# Mutating a nanobody against an XRE family transcriptional regulator

The target is an XRE family transcriptional regulator from Enhydrobacter aerosaccus.

Target sequence: MDMRKLVGRNVRRIRLKKGLTQEKLVDISGFSQQYISGLEQGNRNPTVVTVYEIANALGVSHLDLLRPPKRR

Starting nanobody, numbered sequentially along the chain: QVQLVESGGGLVQPGGRLRLSCAASGFTSRPDVMQWYRQSPGTERELVAAIQSLSGFPDYGDSVKGRFTISRDNAKTTVYLEMNSLKPEDTATYYCSARVGLTKYWGRGTQVTVSS

Computed backbone of the complex, before any changes:
């Protein structure tokens, strides 16, 4: 399990469900476009605190960002 | 009453430096993030820099990376923007903002002009 890809997929999924562009998430969260894009691609290794900060910006629990995908 | 007051703007030559300050008052809870934005006439407001209150993590827009530094006073809700190697394209009104939960507050802005 690649936790960076898991977090990135959850961030993207929740952002899209709330109808947000990456630019709007940048605006809300204060993380740069490069950070948000890299995070969603699984190219960033965020700290636990950063996961919490992103979740707050999305209006969800940090547990929602750590939720594993369902098995096929 | 929540208030954000920017200061430190002015006229500077290319290659110069300025330090902006944003003093925050009237918050009942500490902001989650404090940010600097800028806007030139005829353009959209762009995020310049941000600092997370909990982690202290700073982040920057591409156009200012390596030239600007955001910092904060841990004892007060004051944030700073140190601007080095200033260019004419940095000319803009600079706004401080703070987010508490999903509510964003804005300052009135301070003008920075980079010209010969």
């Amino acid at each position: 399990m690649d936790m960076r890809k898991l977090v990135g997929r959850n961030v993207r999924r929740i952002r899209l469900k709330k109808g947000l562009t990456q630019e709007k998430l940048v605006d809300i969260s204060g993380f740069s476009q490069q950070y948000i894009s890299g995070l969603e691609q699984g190219n960033r290794n965020p700290t636990v605190v950063t996961v919490y900060e992103i979740a707050n910006a999305l209006g969800v629990s940090h547990l929602d960002l750590l939720r594993p995908p369902k098995r096929r | 009453q929540v208030q954000l007051v920017e200061s430190g703007g002015g006229l500077v030559q290319p290659g110069g430096r300025l330090r902006l300050s944003c003093a925050a008052s009237g918050f009942t809870s500490r902001p989650d993030v404090m940010q600097w934005y800028r806007q030139s006439p005829g353009t959209e407001r762009e995020l310049v820099a941000a600092i997370q209150s909990l982690s202290g993590f700073p982040d920057y827009g591409d156009s200012v990376k390596g030239r600007f530094t955001i910092s904060r006073d841990n004892a007060k809700t004051t944030v700073y923007l140190e601007m080095n190697s200033l260019k004419p394209e940095d000319t803009a009104t600079y706004y401080c903002s703070a987010r508490v939960g999903l509510t964003k507050y804005w300052g009135r802005g301070t003008q920075v002009t980079v010209s010969s």

All structures and binding effects described here are computed predictions, not measurements.

## F57I

The binder's F57, in CDR2, rests against the target's F31 and Y35. Is F57I a mutation I'd expect to regret ordering?

Prediction: Probably; modelled binding gets worse, so the starting design stays. I57 loses both aromatic partners and only grazes the target's T50. A shorter, branched side chain probably cannot reach the rings.

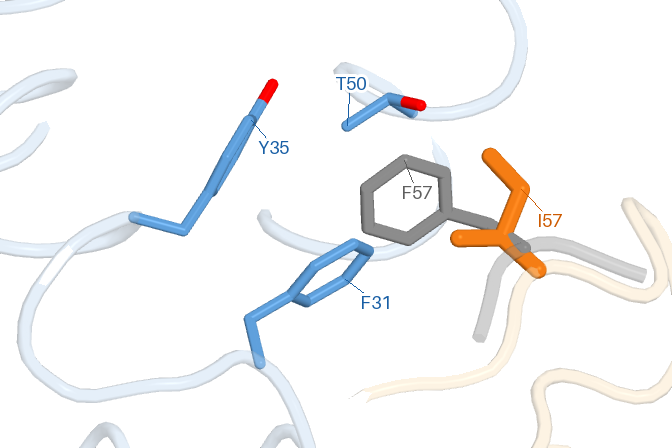
F57I with target F31, Y35 and T50; the old side chain is gray, the new one orange and the target's residues blue. Dashes in these pictures mark polar contacts in a single prediction; only those that persist from model to model count as bonds in the text.

## Q35L

The binder's Q35, in CDR1, hydrogen-bonds to the backbone of target D27 and lies against G30. Does Q35L leave predicted affinity intact?

Prediction: No, computed affinity actually increases, making this the best design so far. L35 only brushes D27 and G30, and binder D62 loses its hydrogen bond to target Q34. The contacts do not explain the gain, though leucine may be easier to bury than a polar amide.

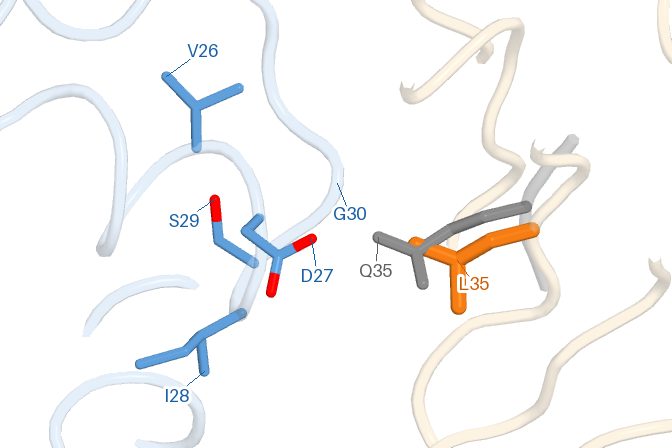
Q35L with target residues V26 through G30.

## Q52H, L54I and D59Q

Binder Q52 hydrogen-bonds to the target's S29 backbone and touches F31 and E53. Binder L54 meets target V49 and Y52, while binder D59 touches F31 and hydrogen-bonds to S32. Is predicted binding lower or higher after these mutations?

Prediction: Much lower, and the variant cannot be placed reliably on the target. Disrupted CDR2 hydrogen bonds are a plausible cause, but no single mutation can be blamed.

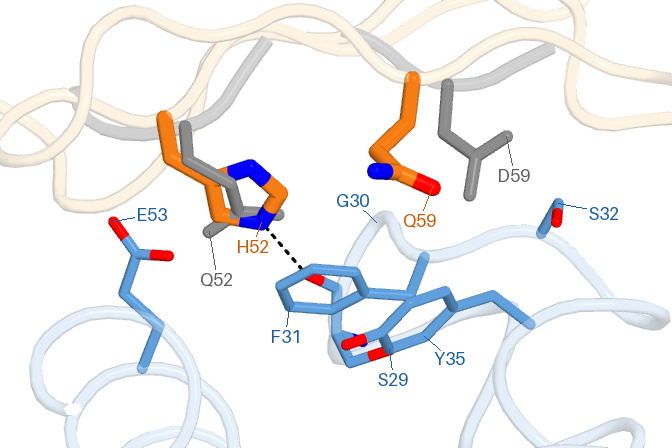
Q52H and D59Q with target S29, F31, S32 and E53.

## F57P, D59E and K104P

Binder F57 and D59 cover the target's F31, S32 and Y35. In CDR3, K104 forms a salt bridge with target D27 and hydrogen-bonds to its backbone. What do these mutations do to predicted affinity?

Prediction: They reduce it sharply, leaving no dependable model of the complex. Proline cannot keep the salt bridge and may distort either loop.

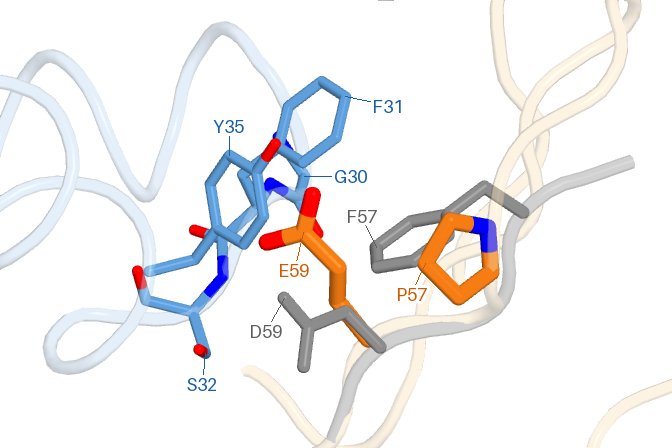
D59E and F57P laid onto the earlier design's pose, with target F31, S32 and Y35.

## L35R, Q52M and D59S

Binder L35 brushes target D27 and G30, while Q52 and D59 hydrogen-bond to target S29 and S32, respectively. Do these mutations reduce the binder's modelled hold?

Prediction: Yes, the predicted hold is greatly reduced, and the binder's position is uncertain. Methionine lacks glutamine's hydrogen-bonding amide, and arginine may be hard to bury at position 35.

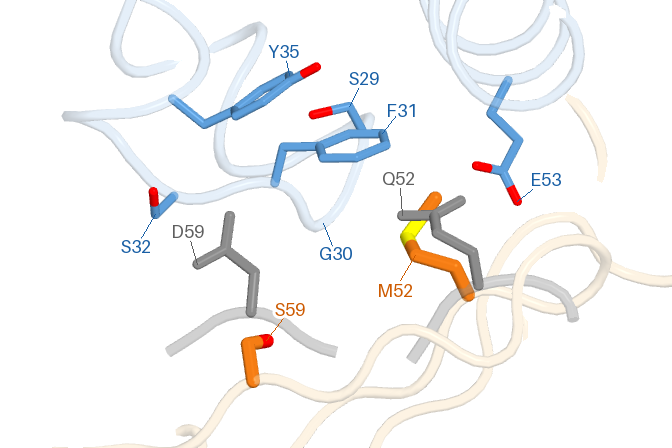
Q52M and D59S with target S29, F31, S32 and E53.

## A50T, F57Y and R99G

Binder A50 sits against target G30, and F57 against target F31 and Y35. In CDR3, R99 hydrogen-bonds to the target's I28 backbone and touches A57. After these mutations, how well is the nanobody expected to bind?

Prediction: Probably far less well than before, with no clear binding geometry. Glycine removes the arginine side chain, and threonine could crowd the close approach to G30.

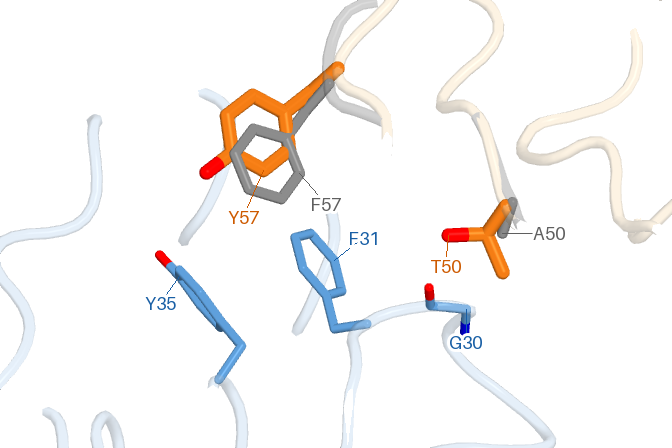
F57Y and A50T laid onto the earlier design's pose, with target G30, F31 and Y35.

## L35Q, Q52F and L102R

Binder L35 grazes target D27 and G30, and Q52 bonds to the target's S29 backbone. In CDR3, L102 lightly touches target N56, A57 and G59. Would I expect to regret ordering this variant?

Prediction: Probably; computed binding gets much worse, and no trustworthy complex emerges. The starting design accommodates Q35, so suspicion falls more on Q52F or L102R.

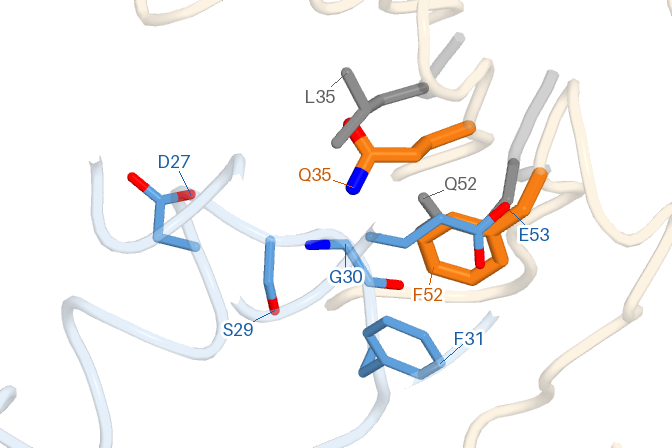
Q52F and L35Q with target D27, S29, F31 and E53.

## Q52T, L54H and S55N

In CDR2, Q52 bonds to target S29, L54 meets target V49 and Y52, and S55 hydrogen-bonds to target E53 through both backbone and side chain. Do these mutations leave predicted affinity intact?

Prediction: No, modelled affinity drops steeply, and the interface is unresolved. Threonine and asparagine are still polar, but their different lengths may misplace the hydrogen bonds.

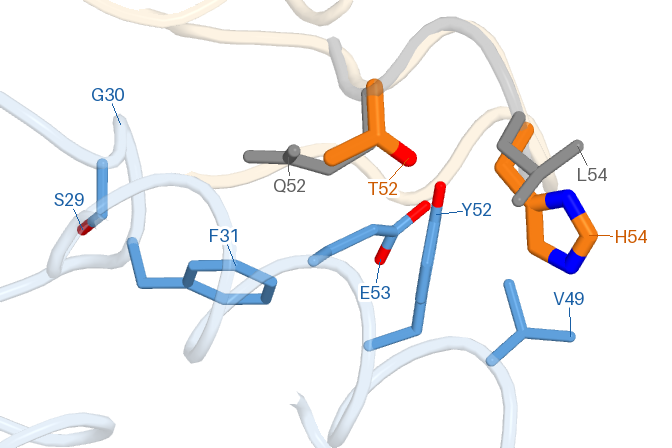
Q52T and L54H laid onto the earlier design's pose, with target S29, V49, Y52 and E53.

## R30D, L35Q and S53K

Binder R30 in CDR1 and S53 in CDR2 make no lasting contact with the target, while L35 skims target D27 and G30. Is predicted binding lower or higher after these mutations?

Prediction: Much lower. Q35 regains its bond to the D27 backbone, and binder D32 and D62 gain hydrogen bonds to target N56 and Q34, respectively. However, binder L47 loses target V26, and L54 loses target V49. The added polar bonds may not repay the lost hydrophobic contact.

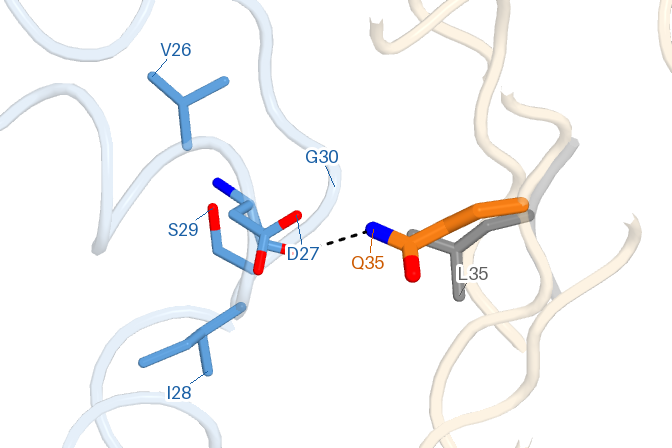
L35Q with target residues V26 through G30.

## D32E, S55F and L102F

Binder D32, in CDR1, grazes target N56. Binder S55 bonds to target E53, and L102 brushes target N56, A57 and G59. What do these mutations do to computed affinity?

Prediction: They reduce it greatly, and the model settles on no convincing arrangement. F55 lacks the hydroxyl that bonds to E53, and either new ring might crowd the interface.

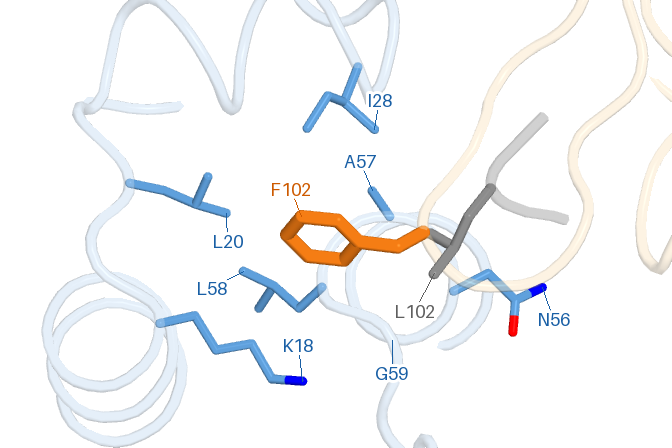
L102F with target K18, L20, N56, A57 and G59.

## S55R, F57M and R99F

Binder S55 bonds to target E53, F57 meets target F31 and Y35, and R99 bonds to the target's I28 backbone. Do these mutations weaken the predicted hold?

Prediction: Yes, the modelled hold is far weaker, with no reliable placement. Arginine near E53 looks attractive by charge but may not fit where serine does, and the F99 side chain cannot donate a hydrogen bond.

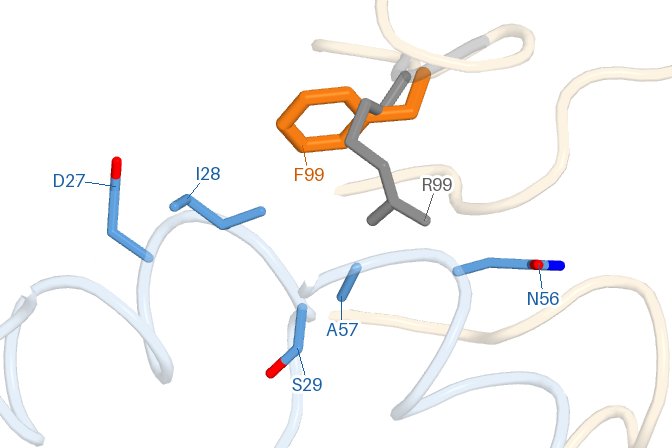
R99F laid onto the earlier design's pose, with target I28, N56 and A57.

## S55N, F57D and L102N

Binder S55 bonds to target E53, F57 lies against target F31 and Y35, and L102 skims the target around A57. After these mutations, how well is the nanobody expected to bind?

Prediction: Probably much less well, and its orientation is uncertain. Among the possible causes, a short, charged aspartate seems a poor partner for aromatic rings.

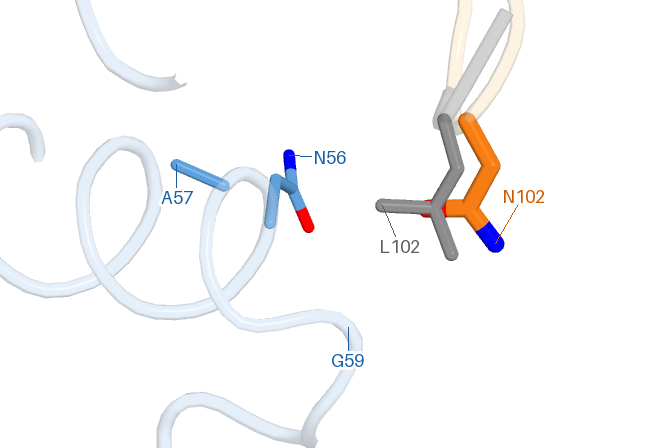
L102N laid onto the earlier design's pose, with target N56, A57 and G59.

## R30D, F57K and D59A

Binder R30 has no steady partner on the target. Binder F57 touches target F31 and Y35, while D59 touches target F31 and hydrogen-bonds to S32. Is this a variant I'd expect to regret ordering?

Prediction: No, it improves modelled binding and becomes the best design so far. K57 keeps both aromatic contacts, probably through its long hydrocarbon stem. A59 still meets F31 and S32 without hydrogen bonds, and D30 stays out of contact. Binder D62 replaces K65 as the hydrogen-bond partner of target Q34. Alanine may avoid the cost of burying a charge, though its effect is not isolated.

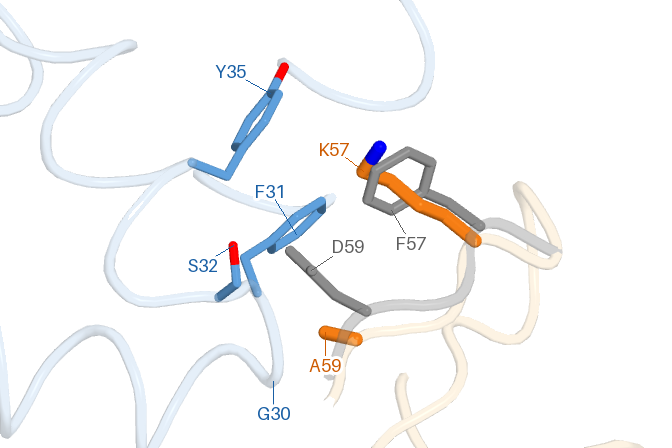
D59A and F57K with target G30, F31, S32 and Y35.

## D32N, A59Y and R99T

Binder D32 grazes target N56, A59 sits against target F31 and S32, and R99 bonds to the target's I28 backbone and touches A57. Do these mutations leave predicted affinity intact?

Prediction: No, computed affinity falls sharply, and the complex is poorly defined. Tyrosine may be too large for alanine's space, and threonine too short to reach I28.

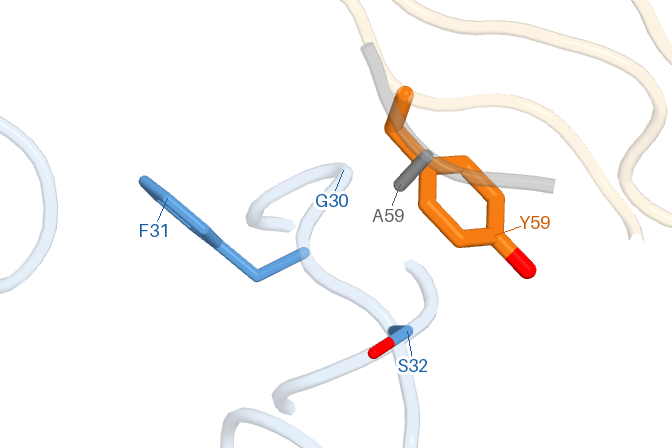
A59Y with target G30, F31 and S32.

## D32S, L35I and L54Y

Binder D32 lightly touches target N56, L35 skims target D27 and G30, and L54 leans on target Y52. Is predicted binding lower or higher after these mutations?

Prediction: Lower. The binder's new S32 and its R99 both hydrogen-bond to target N56, I35 keeps leucine's light contacts, and Y54 meets target V49 instead of Y52. Binder K57 loses target Y35, and A59 loses target S32. The larger tyrosine may shift CDR2, costing more than the new bonds supply.

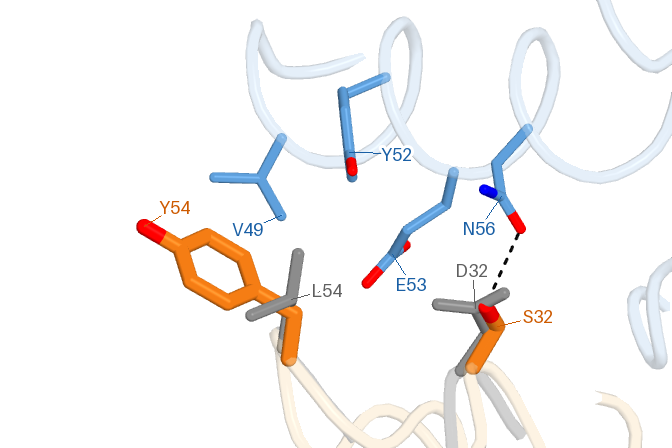
L54Y and D32S with target V49, Y52, E53 and N56.

## D32V, S53L and P58T

Binder D32 only brushes target N56, while S53 and P58 in CDR2 make no persistent target contact. What do these mutations do to predicted affinity?

Prediction: They raise it, and this variant becomes the best design so far. V32 settles against target E53 and N56. Binder R99 gains a hydrogen bond to N56, while D62 loses its bond to target Q34. Valine plausibly adds contact and removes repulsion near the acidic E53. L53 and T58 remain out of contact but could contribute by shaping the loop.

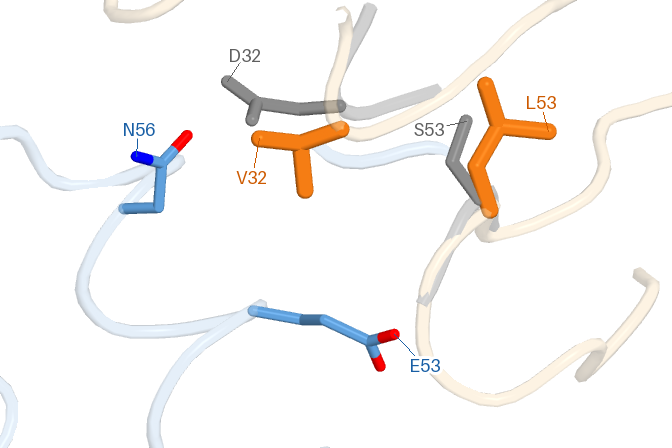
D32V and S53L with target E53 and N56.

## L35Q, Q52F and A59D

Binder L35 grazes target D27 and G30, Q52 bonds to the target's S29 backbone, and A59 meets target F31 and S32. Do these mutations reduce the modelled hold?

Prediction: Yes, the predicted hold is much reduced, with no credible docking. Q35 and D59 both occur in the starting interface, which makes Q52F the likeliest cause.

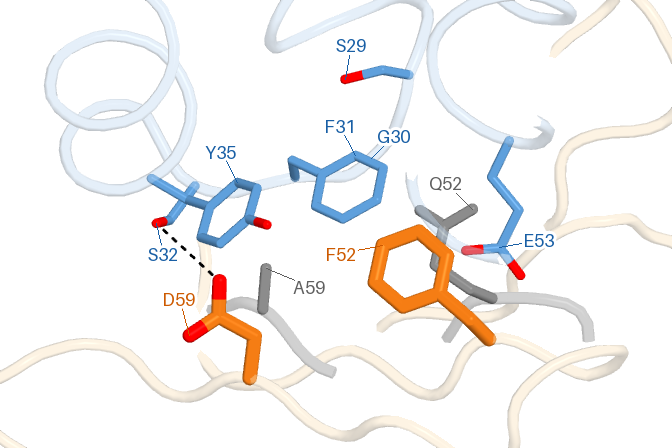
Q52F and A59D with target S29, F31, S32 and E53.

## V32P, V33S and L102Y

In CDR1, V32 touches target E53 and N56, and V33 skims target I28, S29 and G30. Binder L102 rests on target G59. After these mutations, how well is the nanobody expected to bind?

Prediction: Probably far less well, and its contacts cannot be assigned. Proline and serine may reshape CDR1, or tyrosine may be too bulky beside G59.

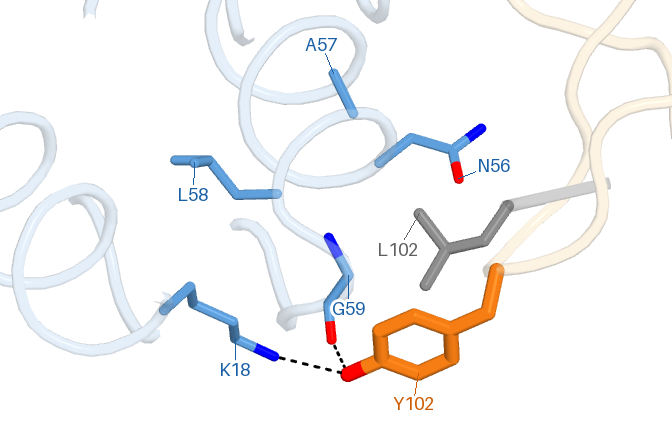
L102Y with target K18, N56, A57 and G59.

## Q52F, K57F and A59D

Binder Q52, K57 and A59 all touch target F31, and Q52 also bonds to the target's S29 backbone. Would I expect to regret ordering this variant?

Prediction: Probably; computed binding gets much worse, and the binder finds no dependable position. F57 and D59 restore starting residues, so the evidence again points toward Q52F without isolating it.

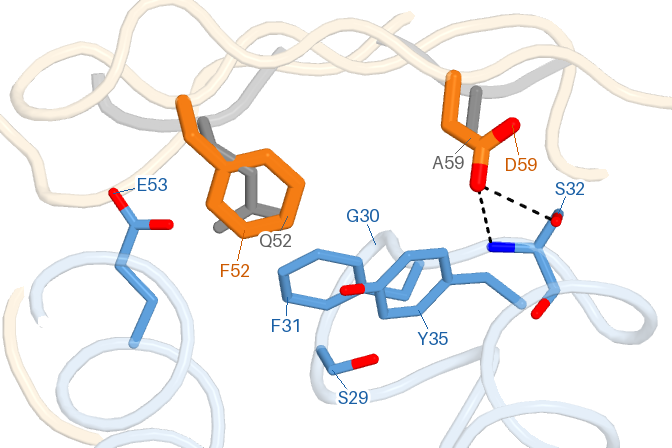
Q52F and A59D with target S29, F31, S32 and Y35.

## What this target wants from a binder

The best design overall carries R30D, D32V, Q35L, S53L, F57K, P58T and D59A. It is predicted to bind far better than the starting nanobody, and its interface is modelled with confidence.

Final sequence: QVQLVESGGGLVQPGGRLRLSCAASGFTSDPVVMLWYRQSPGTERELVAAIQLLSGKTAYGDSVKGRFTISRDNAKTTVYLEMNSLKPEDTATYYCSARVGLTKYWGRGTQVTVSS

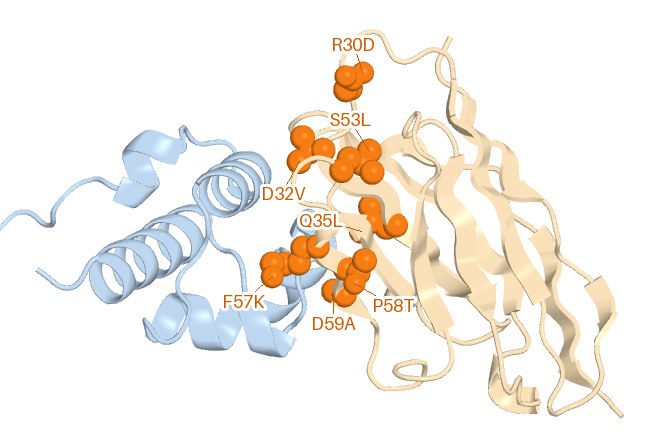
The whole final complex, with the target pale blue, the binder pale orange and side chains that differ from the start as orange spheres.

The predictions favor hydrogen bonds to the target's backbone from D27 to S29. Binder Y37 and K104 engage both the backbone and the acidic side chain of D27, while R99 bonds to target I28 and Q52 to target S29. Binder S55 adds a small hydroxyl beside target E53. Every variant that replaces Q52, S55, R99 or K104 fares far worse, though always with other mutations present, and Y37 is untested.

Around these bonds, the predictions favor modest nonpolar side chains on the binder: V32 against target E53 and N56, L35 and A50 near target G30, L54 on target Y52, A59 against target F31 and S32, and L102 on target G59. Binder position 57 appears to need enough reach to meet target F31 and Y35, which lysine and phenylalanine have and isoleucine lacks.

The predictions argue against trading nonpolar contact for extra hydrogen bonds. More tentatively, since the mutations come in groups, they also disfavor aromatic rings at binder positions 52, 54, 55, 59, 99 and 102, and prolines in place of residues that touch the target.